# Shaping an antibody against an arsenate reductase family protein

Our target is an arsenate reductase family protein from Arcobacteraceae: MKMYGIKTCASVKKAKAFFDENNISYEFIDLNKTPVNKDKIEKWQNFTPAASMLNPRSKSYRDLGLKDKKVTNKKAVSLIENDNGILKRPVIEHGLNGEEKFTIGFNEKEYNDTFLN

We start from this antibody Fv: VH: QVQLVQSGAEVKKPGASVKVSCKVSGYDDDYYVTHWVRQAPGKGLEWMGGFFSNNGNAIYAQKFQGRVTMTEDTSTDTAYMELSSLRSEDTAVYYCATTTAESKSPFTLDPWGQGTLVTVSS VL: QSVVTQPPSVSAAPGQKVTISCSGSSSNIGYTYVSWYQQLPGTAPKLLIYDDNKRPSGIPDRFSGSKSGTSATLGITGLQTGDEADYYCGTQVSGRASGVFGGGTKLTVL

Let's look at the site. The heavy loops gather around target E42, Q45, N46 and F47. Light CDR-L3 reaches F47 and the F102 backbone, while CDR-L1 meets K109, E110 and D113.

Numbering is sequential along each chain. Antibody residues are marked heavy or light, and unmarked ones are the target's. All structures and outcomes here are a model's predictions, plausible but untested by experiment.

## Variant 1

Heavy F52R + heavy A101P + light G95L gives a far poorer predicted binder. Originally, heavy F52 rests against Q45 and N46, heavy A101 grazes N73, and light G95 hydrogen-bonds with F102, backbone to backbone. The variant cannot be placed reliably, so we cannot tell which contact suffers.

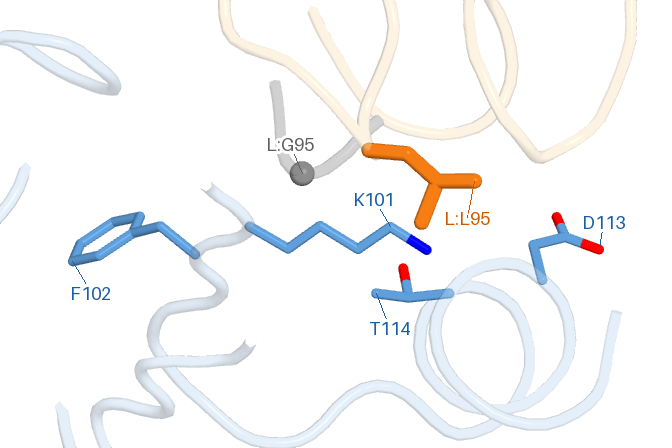
Light G95L is laid onto the earlier pose, with the old residue gray, the new one orange, and target K101, F102, D113 and T114 blue. These views use one predicted model apiece and draw its polar contacts as dashes; a bond that most other predictions lack is treated as absent in the text.

## Variant 2

Heavy K104W + light G95K is expected to reduce affinity sharply. Beforehand, the heavy K104 backbone bonds to S52; afterwards, we have no trustworthy pose. Both variants so far put a large side chain at light 95, so crowding beside F102 is one possibility.

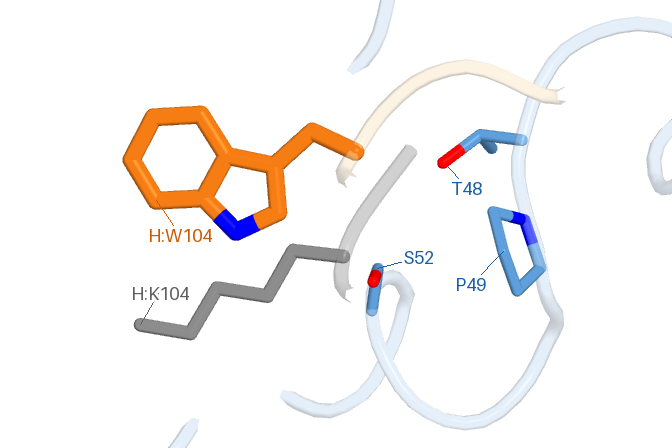
Heavy K104W is shown with target T48, P49 and S52.

## Variant 3

With heavy F52W + light Y31W, predicted affinity falls. Heavy W52 bonds to the Q45 backbone, but light W31 trades tyrosine's hydrogen bonds with K109, E110 and D113 for packing against F47, F102 and T114. The pose shifts, perhaps to accommodate the larger rings, and CDR-L3 loses its bonds to F47 and F102.

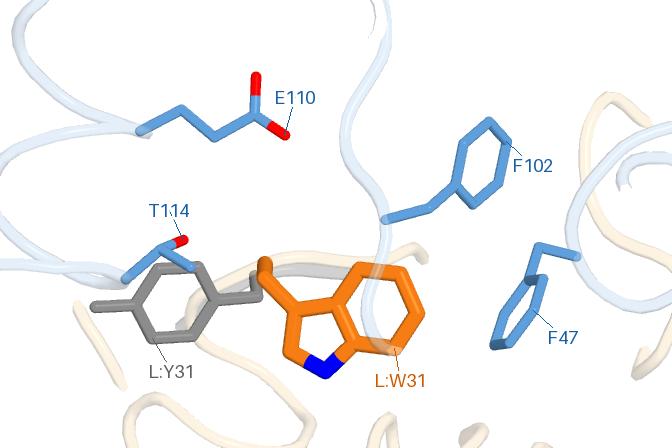
Light Y31W appears with target F47, F102, E110 and T114, the old binder laid onto the new pose.

## Variant 4

Light S98V + light G99L is expected to enhance affinity. Neither CDR-L3 position holds the target before or after, although heavy N54 gains packing against E42. The hydrophobic side chains may act indirectly, by supporting the loop. We carry both swaps forward.

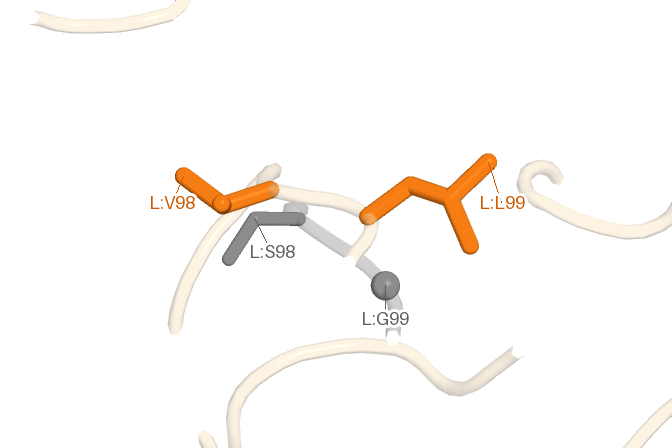
Light S98V + light G99L is shown with no target residue close enough to draw.

## Variant 5

Heavy K104N + light A97P + light L99G leaves predicted affinity about level. Heavy N104 bonds to S52, which the lysine now only brushes, and light P97 covers N46 and F47 as alanine does. Light 99 still has no steady contact. We keep variant 4.

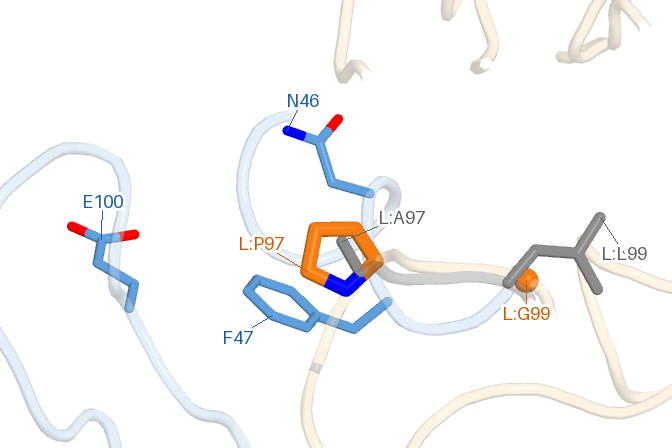
Light A97P + light L99G is drawn with target N46, F47 and E100.

## Variant 6

Heavy T34I + heavy E102D + light Y31N makes a comparable predicted binder. Light N31 keeps only the packing against E110, and heavy 34 stays off the target. Meanwhile, heavy D102 forms a salt bridge with K70 and light S94 bonds to E110, possibly offsetting the lost tyrosine. Nothing is carried forward.

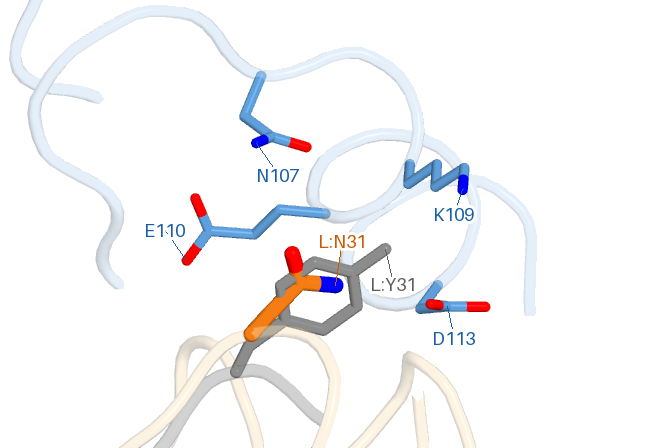
Light Y31N is shown with target N107, K109, E110 and D113.

## Variant 7

For heavy F52Y + heavy A101G + light R96V, expected affinity hardly moves. Heavy Y52 stays against N46 and bonds to its backbone, while heavy 101 has no steady contact. Light V96 removes a positive charge near K101 but also gives up packing there, so the effects may cancel. Variant 4 stands.

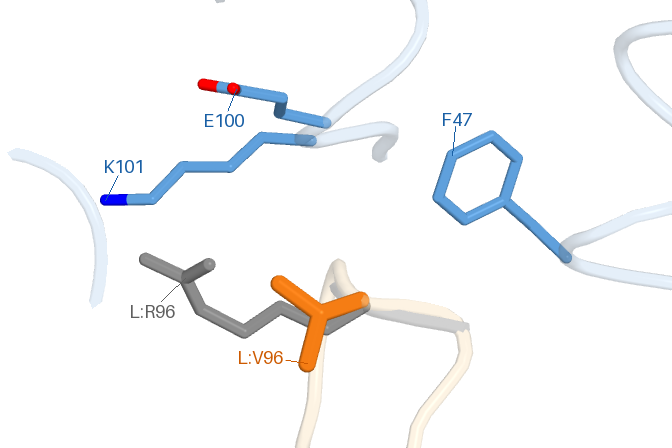
Light R96V appears with target F47, E100 and K101.

## Variant 8

Heavy S53T + heavy E102D + heavy S105T yields a better predicted binder. The contacts don't tell us why: heavy 53 and 102 have no steady partner before or after, and heavy 105 still only skims P49. This becomes the best design so far.

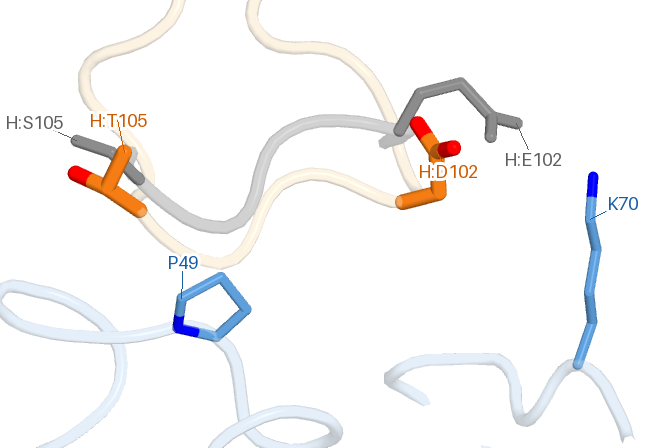
Heavy S105T + heavy E102D is drawn with target P49 and K70.

## Variant 9

Heavy Y31L + heavy F52M + heavy N57K is expected to reduce affinity. In CDR-H1, heavy Y31 bonds to the Q45 backbone and lies against Q45, P49 and N73; leucine keeps none of this. Heavy M52 retains N46 but releases Q45, and heavy K57 loses asparagine's bond to N46. A looser hold on this helix is a plausible cause.

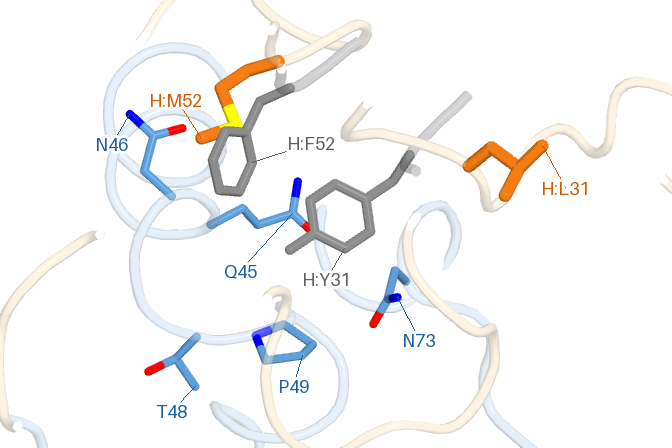
Heavy Y31L + heavy F52M is shown with target Q45, N46, T48, P49 and N73.

## Variant 10

Predicted affinity drops steeply with heavy K104N + heavy T105S + light V93D. The original CDR-H3 pair only brushes the region around P49, and light V93 has no steady contact. With no dependable pose for the variant, the cause stays open.

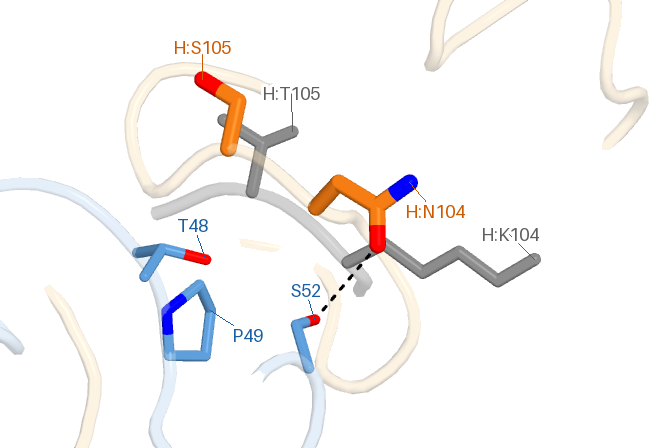
Heavy K104N + heavy T105S appears with target T48, P49 and S52.

## Variant 11

Heavy Y31F + heavy T105N + light S26T is a much poorer predicted binder. Lacking the hydroxyl, heavy F31 still meets Q45 and N73 but loses the Q45 hydrogen bond and the P49 packing. Heavy N105 still grazes P49, and light T26 keeps the bond to D113 without the packing. Heavy N54 also loses its E42 bond, so several losses may add up.

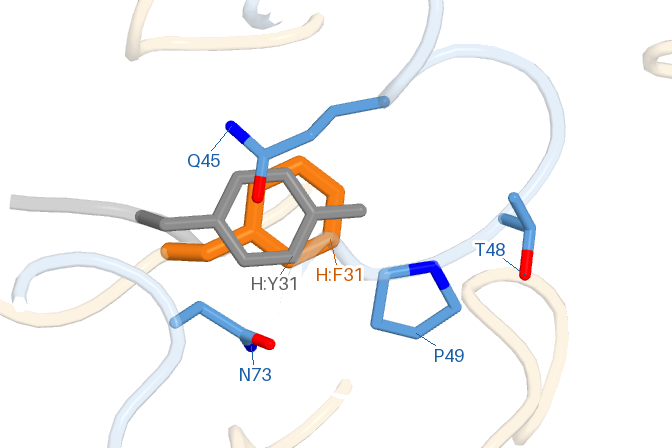
Heavy Y31F is drawn with target Q45, T48, P49 and N73.

## Variant 12

Heavy D29R + heavy F107W + light Y31H is expected to reduce affinity greatly. Light H31 holds E110 but loses D113 and the K109 backbone bond. Heavy R29 gives up a faint touch on T72 and N73, and heavy W107 merely skims N46 and F47. The lost bonds may matter, as may a positive charge toward the K74 region.

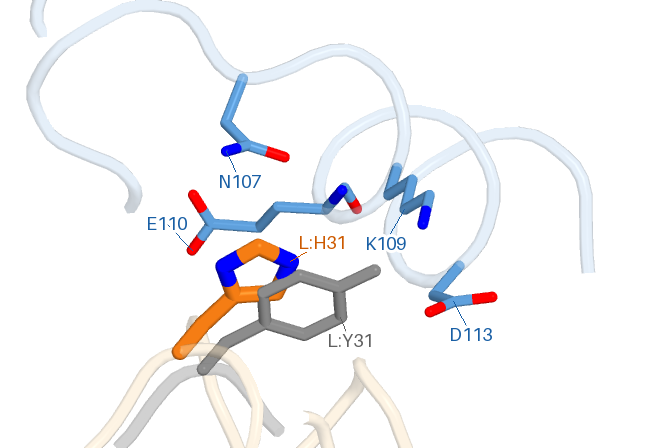
Light Y31H is shown with target N107, K109, E110 and D113.

## Variant 13

Light S94P + light A97Y produces a far weaker predicted binder. Beforehand, light S94 grazes E110 and T114, and light A97 sits against F47. Proline might distort CDR-L3, or tyrosine might not fit, but we have no reliable pose to check.

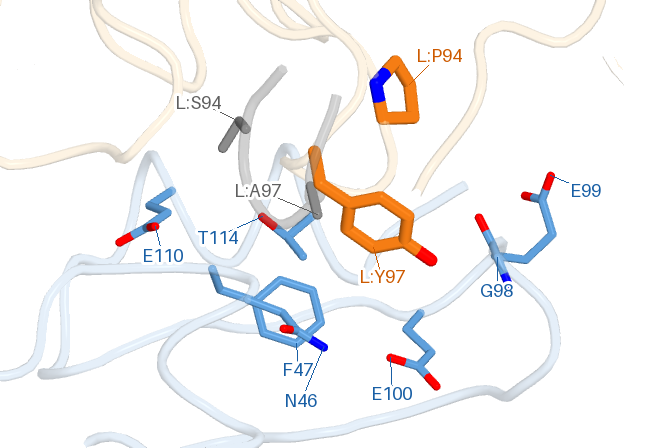
Light A97Y + light S94P appears with target residues including N46, F47, E110 and T114.

## Variant 14

Heavy N55S + light G95S is expected to enhance affinity over variant 8. Heavy S55 exchanges a bond to the E42 backbone for one to N46 and packs against K43. Light S95 preserves the F102 backbone bond. Elsewhere, heavy D30 engages T72 and N73, while heavy Y31 releases Q45 and P49. We cannot separate the two swaps, and we keep both.

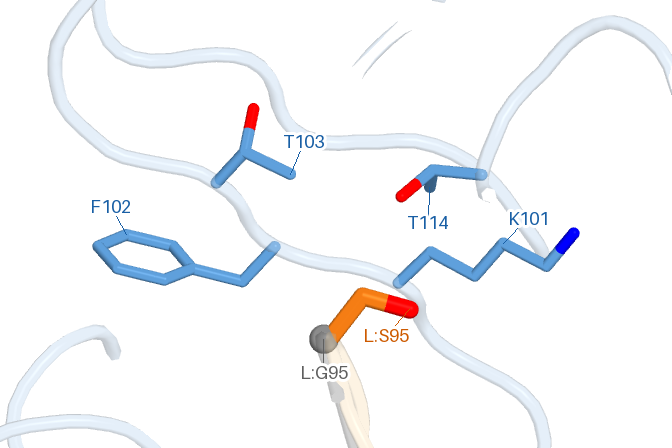
Light G95S is drawn with target K101, F102, T103 and T114.

## Variant 15

Heavy Y32E + light Y31F brings a large fall in predicted affinity. In the best design so far, heavy Y32 packs against Q45 and bonds to its backbone, while light Y31 bonds to K109, E110 and D113. Removing the former's ring and the latter's hydroxyl could weaken both patches, though the new pose is too uncertain to say.

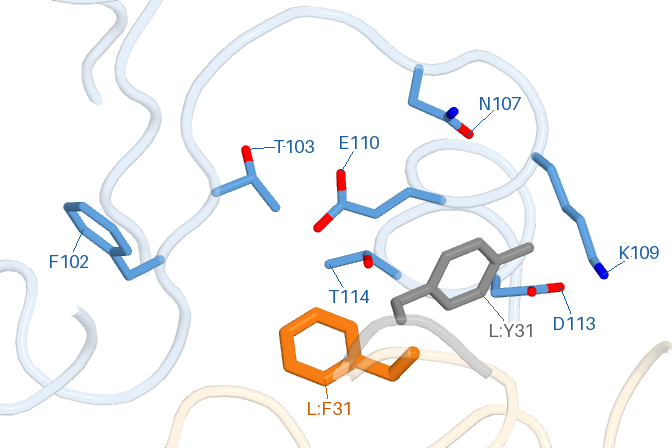
Light Y31F is shown with target residues including N107, K109, E110 and D113.

## Variant 16

Heavy F52L + light S95G makes a much poorer predicted binder. Heavy F52 packs against N46, whereas leucine only brushes that helix, and heavy D30 and heavy Y32 lose packing too. Light G95 keeps the F102 bond. That casts suspicion on the missing ring, although glycine's flexibility could contribute.

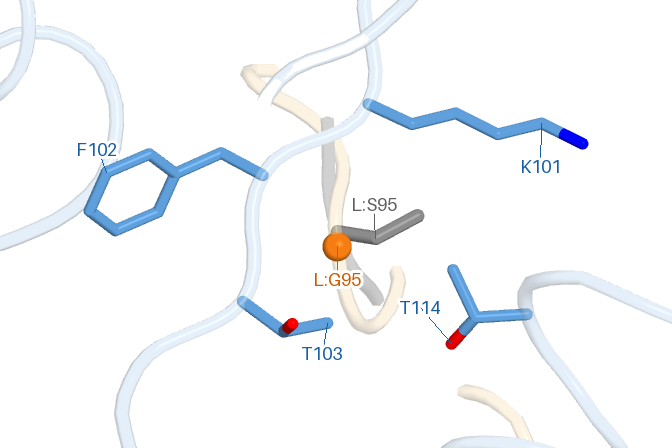
Light S95G appears with target K101, F102, T103 and T114.

## The resulting design

Variant 14 is the best overall, a far better predicted binder than the start, with a confidently modelled interface. It carries heavy S53T + N55S + E102D + S105T and light G95S + S98V + G99L.

Here is its sequence: VH: QVQLVQSGAEVKKPGASVKVSCKVSGYDDDYYVTHWVRQAPGKGLEWMGGFFTNSGNAIYAQKFQGRVTMTEDTSTDTAYMELSSLRSEDTAVYYCATTTADSKTPFTLDPWGQGTLVTVSS VL: QSVVTQPPSVSAAPGQKVTISCSGSSSNIGYTYVSWYQQLPGTAPKLLIYDDNKRPSGIPDRFSGSKSGTSATLGITGLQTGDEADYYCGTQVSSRAVLVFGGGTKLTVL

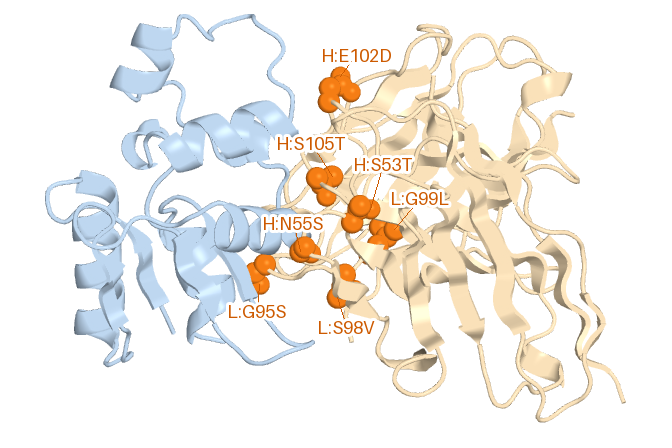
The whole final complex shows the target in pale blue and the binder in pale orange, with side chains that differ from the start as orange spheres.

## What does this target want?

Swaps always come in groups here, so these lessons are inferences. Around Q45 and N46, the predictions favor rings backed by neutral hydrogen-bonding groups: heavy Y32, phenylalanine or tyrosine at heavy 52, heavy S55 and heavy N57. Compact heavy P106 and light A97 cover F47, while acidic heavy D29 and heavy D30 meet the stretch from T72 to K74.

On the light chain, they favor light Q92 bonding to the F47 backbone and a small residue, serine in the best design, at light 95 against F102. Light Y31 suits K109, E110 and D113, although asparagine is tolerated alongside other swaps. Positions without steady contacts deserve attention too, since changes there can enhance predicted affinity.

Finally, the predictions argue against bulk at light 95, tyrosine at light 97, replacing heavy Y31 or heavy Y32, and putting a ringless side chain or tryptophan at heavy 52. Nor do they favor phenylalanine, histidine or tryptophan at light 31: another ring is not necessarily a substitute for tyrosine.